Engineer: The target is a GreA/GreB family elongation factor from Bacillaceae.

Target sequence: MSHDSFQLLKKSLIEQLTYIDENHQELLDLYLTTIDRKNKDFQFFKRYASVLKEYMLTIDNTASSKLTKVFIGSQVSVLYEDDNEVDHYTICFPGETDPDKGYISFHSPVGSQLLYRCLGEKMILITPNGETSVVIKDINYFNGYNF

Starting binder: GSRLLTRLWRVIVRYLIFQAQGEVAMVFTRRVYAELHGKAGLSADQVVEEVRRQLEATLDELGVAPAARREIQAQFDRYKDRLAEKLLEALRRQ

Backbone model:
């Protein structure tokens, strides 16, 4: 992993935090109008930014540009243990979804369950079949995702 | 349980982007599974027609508000052929 790749990752995460801060009210308004009442979290973006800031402190102590936790902009490889198949998802803001590229919103049925999950984590994904065991096989930052 | 049900859901949530409407995706996937599993020789057009019927039934069952309904229907119309192709691929796997 090159020093330039690490700097690009760090720069991108800082830009995301700046984007959230500068657009806080607009993002909150959109979030609240698209999430049903029982799932509303008025502190979502404040909590998200806090988790991301804490995470960024940990990467300052390594030379790695590989993500170990899922954030917006993450490309996530998910192993479904029941059929041993891997799906790939890129977590994005709602205006940037693209089914053909696997771009899903952070508050979509899959995106919301993957947020904050760690590399290598075995977790339960809620599906129509009930509880589905999956493993987070890989997390990369999507290089074409800019704010 | 069915691996097919999960595979159909993986297609549906990817191609019909149900932002903040996970219940629609859940009910819709179960309806699609119930109508299509075990059937042989389905064409893409037959899948589109059946999936459309199940989507409308889901939206009726859950009482989806008119504005959200129009958005979901527009997404279906935009992606219906790709969705049908992917659902057929999922139905034929094993």
């Amino acid at each position: 992993m090159s020093h330039d790749s690490f700097q690009l990752l760090k720069k991108s995460l800082i830009e995301q935090l700046t984007y959230i801060d500068e657009n806080h009210q607009e993002l909150l308004d959109l979030y609240l109008t698209t999430i049903d009442r029982k799932n509303k979290d008025f502190q979502f973006f404040k909590r998200y930014a806090s988790v991301l800031k804490e995470y960024m402190l940990t990467i300052d102590n390594t030379a790695s540009s590989k993500l170990t936790k899922v954030f917006i902009g993450s490309q996530v490889s998910v192993l479904y243990e029941d059929d041993n198949e891997v799906d790939h998802y890129t977590i994005c803001f709602p205006g940037e979804t693209d089914p053909d590229k696997g771009y899903i919103s952070f508050h979509s049925p899959v995106g919301s369950q993957l947020l904050y999950r760690c590399l290598g984590e075995k977790m339960i994904l809620i599906t129509p079949n009930g509880e589905t065991s999956v493993v987070i096989k890989d997390i990369n930052y999507f290089n074409g995702y800019n704010f | 349980g069915s691996r097919l049900l999960t595979r159909l859901w993986r297609v549906i949530v990817r191609y019909l982007i149900f932002q903040a409407q996970g219940e629609v995706a859940m009910v819709f996937t179960r309806r699609v599974y119930a109508e299509l599993h075990g059937k042989a020789g389905l064409s893409a057009d037959q899948v589109v027609e059946e999936v459309r019927r199940q989507l409308e039934a889901t939206l009726d069952e859950l009482g989806v508000a008119p504005a959200a309904r129009r958005e979901i229907q527009a997404q279906f119309d935009r992606y219906k052929d790709r969705l049908a192709e992917k659902l057929l691929e999922a139905l034929r796997r094993q």

Analyst: All structures and binding effects discussed here are computed predictions, not measurements.

Engineer: Up, down, or flat: predicted binding after the binder replacements L5→E + R82→I?

Analyst: Sharply down, so the starting design remains the baseline. In the first helix, L5 rests against target P128 and N129, while glutamate keeps only P128. In the fourth, isoleucine cannot reproduce R82's salt bridge to target D100. Either loss could matter.

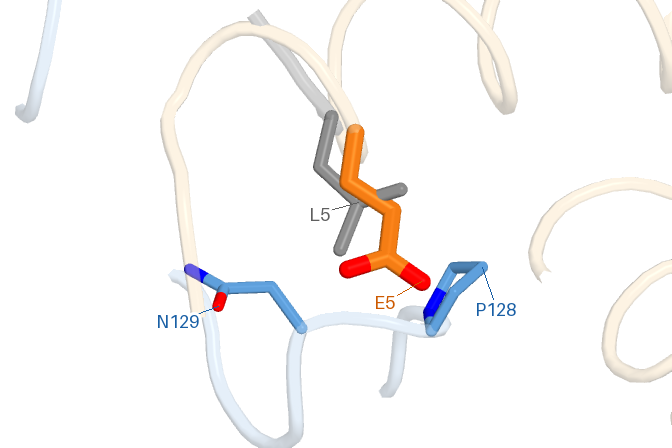
L5→E beside target P128 and N129, with the old side chain gray, the new one orange and target residues blue. The close-ups each come from a single predicted structure, whose polar contacts are dashed; the description keeps to bonds found in a majority of the models.

Engineer: What's your opinion: does R14→A push predicted affinity up or down?

Analyst: Far down. In the first helix, R14 pairs with target D87 and lies against target P99. Alanine loses the salt bridge and only grazes the proline, suggesting that reach, charge or both matter here.

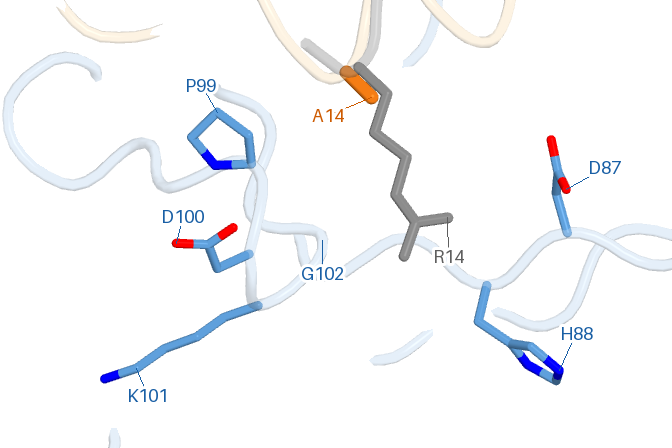
R14→A near target D87, H88 and P99.

Engineer: Statement: R10→Y + R14→Q + Y15→F + R30→K would impair recognition. True?

Analyst: True, and severely, by prediction. The binder has no reliable placement, so its new contacts are unknown. The replacements remove the charges facing target D83, E85 and D87, plus the hydroxyl available to target D100, but no single cause is isolated.

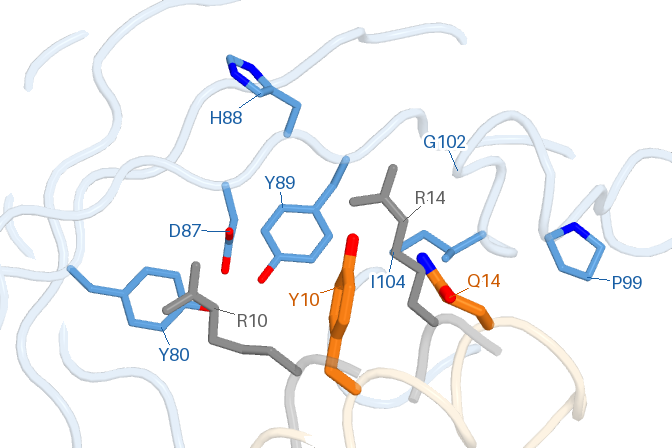
R10→Y and R14→Q near target Y80, D87 and P99.

Engineer: Where does predicted binding go after L5→H + R7→N + A25→Y + M26→E?

Analyst: Steeply down. H5 hydrogen-bonds to target N129, and Y25 reaches target P109 and P128, while N7 makes no lasting contact. In the second helix, E26 loses methionine's packing against target I126 and T127. A charge may suit that largely nonpolar patch poorly.

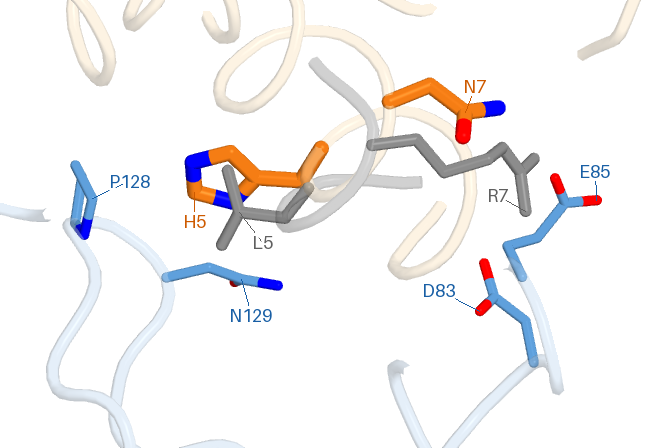
L5→H and R7→N near target D83, E85, P128 and N129.

Engineer: Would you expect L5→T + W9→H + R10→W + R82→Y to raise or lower affinity?

Analyst: Lower it greatly, with no dependable binding arrangement predicted. In the baseline, W9 covers target V110, L125, T127 and P128, while R10 and R82 form salt bridges. Giving up nonpolar bulk and both charges together is plausibly too costly.

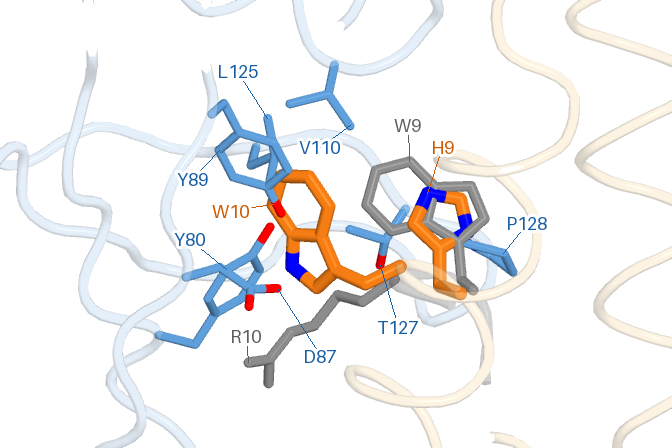
R10→W and W9→H near target Y80, D87, V110 and P128, with the variant overlaid on the earlier design's pose.

Engineer: I17→V would weaken recognition. True?

Analyst: Not true; predicted recognition stays about steady, and the baseline stands. This loop isoleucine leans on target T97, which the shorter valine hardly reaches. That contact appears dispensable.

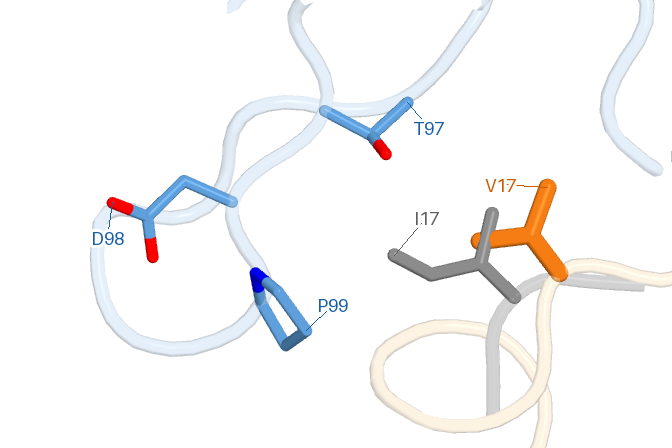
I17→V near target T97, D98 and P99.

Engineer: Up, down, or flat in the predictions: L5→G + Q19→P?

Analyst: Down. In the loop, P19 swaps glutamine's packing on target H107 for a backbone hydrogen bond. G5 loses leucine's packing on target P128 and N129, and glycine can also loosen a helix, though the two effects aren't separated.

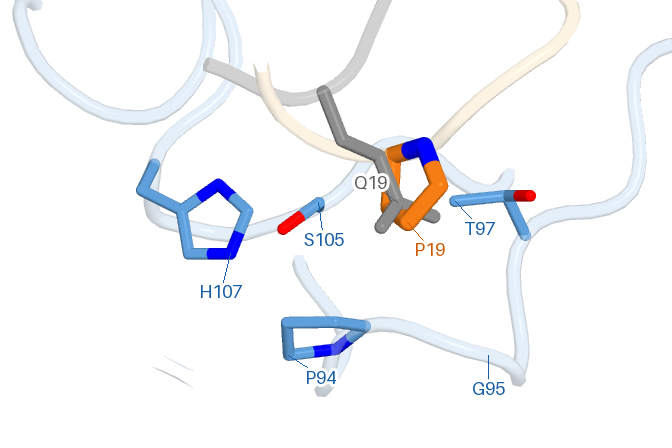
Q19→P near target P94, S105 and H107.

Engineer: Which way do you think T6→N + W9→F + G22→T + M26→F moves affinity?

Analyst: Up, by prediction, and this candidate becomes the baseline. N6 trades packing on target Y80 for hydrogen bonds to target D82, T127 and T132. T22 settles against target P109, while F9 and F26 keep most of their predecessors' contacts around target P128. The credit belongs to the set. R14's salt bridge to target D87 disappears, so that pairing alone may not explain its earlier importance.

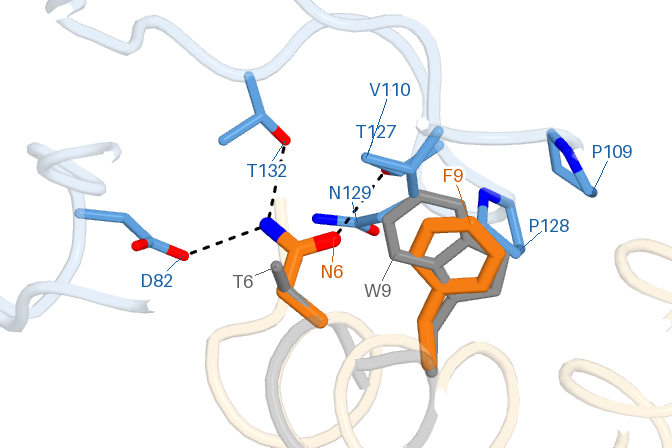
W9→F and T6→N near target D82, V110, T127, P128 and T132.

Engineer: Statement: F9→W + Q19→V + F26→K + V64→T would impair recognition. True?

Analyst: True; the predicted loss is large. W9 regains target L125, but V19 loses a backbone hydrogen bond to target S108, and K26 lets go of target I126 and T127. Position 64 has no stable target contact either way. As with glutamate, a charge at 26 may be unwelcome.

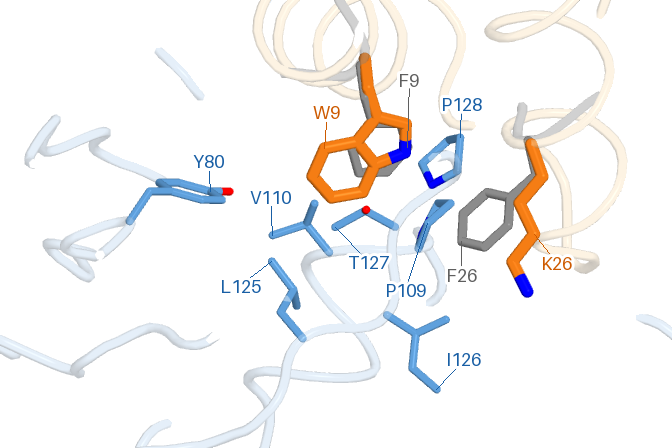
F9→W and F26→K near target V110, L125, I126, T127 and P128.

Engineer: Does predicted binding rise, fall or hold after Y15→E + I17→V?

Analyst: It falls a long way. Y15 packs against target P99 and hydrogen-bonds to target D100. Glutamate gives up both and brings negative charge toward an aspartate. V17 only brushes the target and was tolerated earlier, making position 15 the likelier cause.

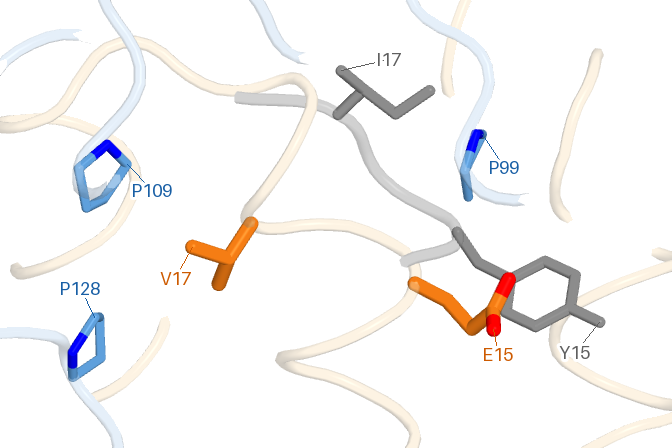
I17→V and Y15→E near target P99, P109 and P128, with the old binder overlaid on the new pose.

Engineer: Your view on A20→G: is predicted affinity higher or lower?

Analyst: Higher, and it joins the baseline. In the loop, alanine sits against target T34, I35 and H107. Glycine instead makes backbone-to-backbone hydrogen bonds with target D36 and H107. Its flexibility and missing methyl probably let the chains approach more closely.

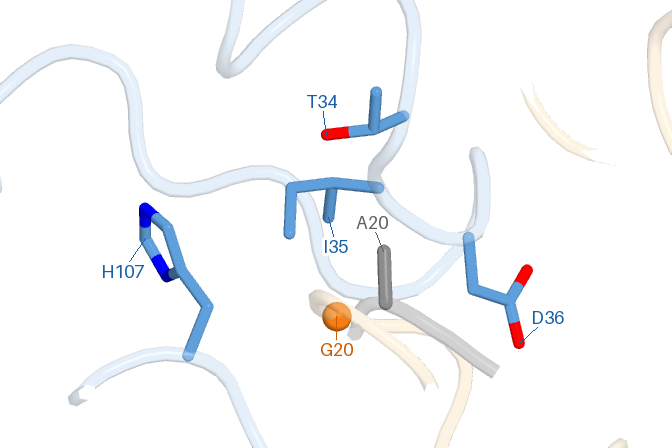
A20→G near target T34, I35, D36 and H107.

Engineer: R3→I + I17→G would impair recognition. True or not?

Analyst: Not true; predicted recognition improves, and both carry forward. I3 packs against target D82, where arginine hydrogen-bonded to the backbone. G17 leaves target T97 and skims target S108 and P109. Meanwhile, binder R7 gains salt bridges to target D83 and E85, and R10 loses its bridge to E85. The benefit may therefore be indirect.

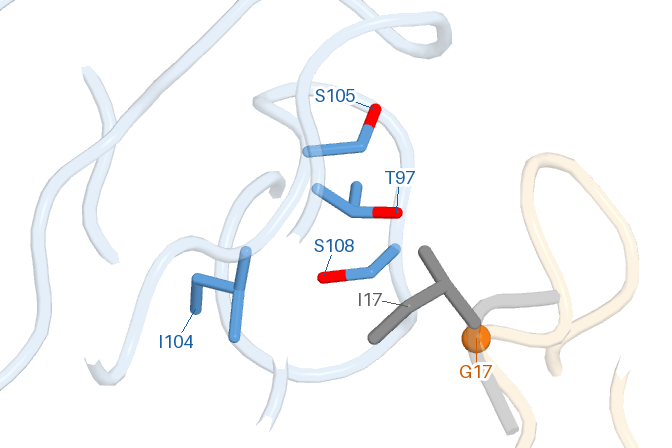
I17→G near target T97, I104, S105 and S108.

Engineer: Up, down, or flat: predicted binding after Q19→R + E71→Q?

Analyst: Essentially flat, so neither is kept. R19 gives up glutamine's hydrogen bond to target S105 but forms others with target T97 and the backbone of P94, perhaps an even exchange. In the fourth helix, position 71 loses only a glancing contact with target T34.

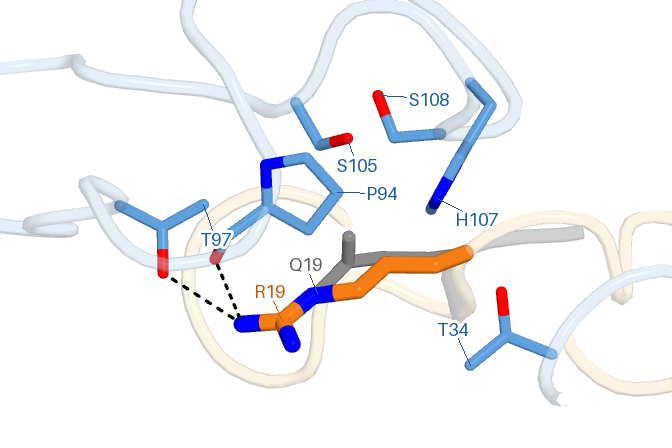
Q19→R near target P94, T97, S105 and H107.

Engineer: Do you expect Q19→G + R30→W to push affinity up or down?

Analyst: Neither direction, it seems, and the baseline holds. In the second helix, W30 keeps arginine's packing and backbone hydrogen bond with target P128. G19 sheds the contacts with target P94 and S105, and the contacts don't explain why that costs so little.

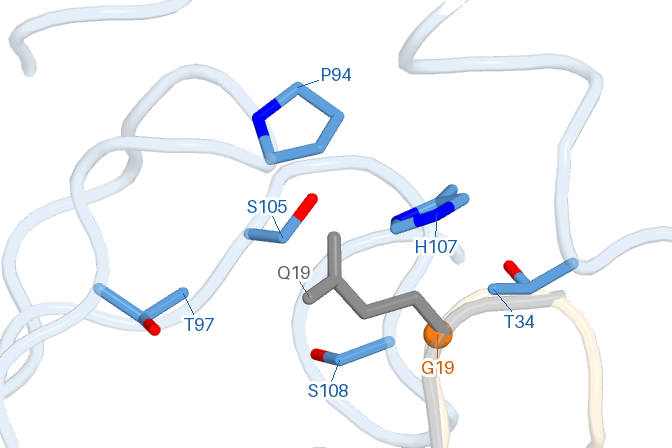
Q19→G near target P94, S105, H107 and S108.

Engineer: Statement: R93→Q would impair recognition. True?

Analyst: Not true; predicted recognition barely moves, and R93 stays. Near the binder's end, glutamine loses the salt bridge to target E85. Binder R7 also pairs with E85 in the baseline, which may make that bridge redundant.

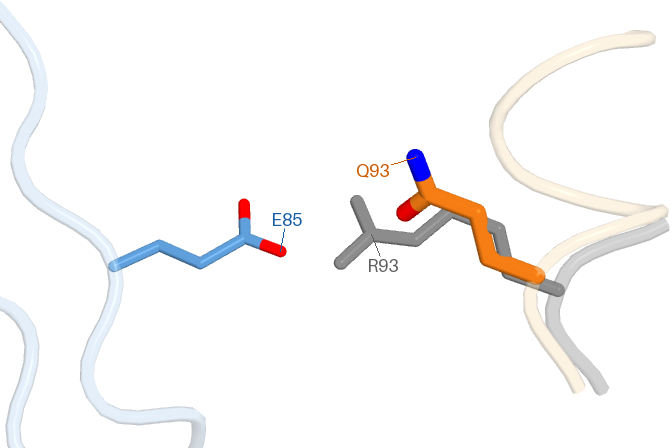
R93→Q beside target E85.

Engineer: Which design comes out best overall?

Analyst: The one carrying R3→I + T6→N + W9→F + I17→G + A20→G + G22→T + M26→F. Its predicted binding is far better than the start's, with a confidently modelled interface.

Final binder: GSILLNRLFRVIVRYLGFQGQTEVAFVFTRRVYAELHGKAGLSADQVVEEVRRQLEATLDELGVAPAARREIQAQFDRYKDRLAEKLLEALRRQ

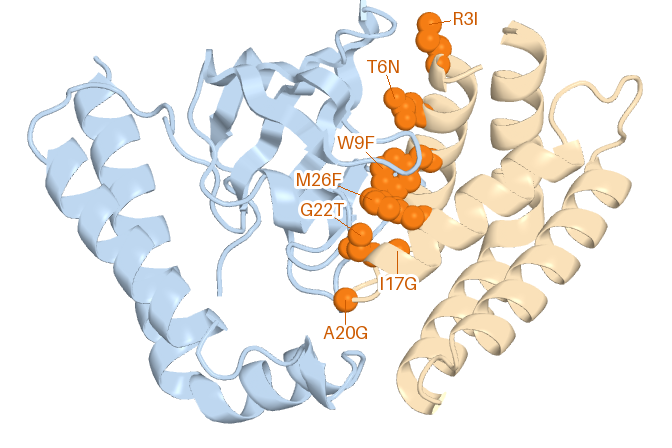
The final complex, with the target pale blue, the binder pale orange and side chains that differ from the start as orange spheres.

Engineer: What does this target want from a binder?

Analyst: The predictions favor nonpolar side chains at binder positions 5, 9 and 26 around target P128, with asparagine at 6 hydrogen-bonding nearby. They favor arginines at 7 and 10 facing the acidic D83, E85 and D87, and Y15 and R82 meeting target D100, although these were only changed in combinations. The clearest single-position evidence supports keeping arginine at 14, beside target P99, and placing glycine at 20 for backbone pairing. Positions 17, 19, 30 and 93 appear more forgiving. The predictions argue against truncating R14, putting a charge at 26 or an acid at 15, and stripping several salt bridges at once.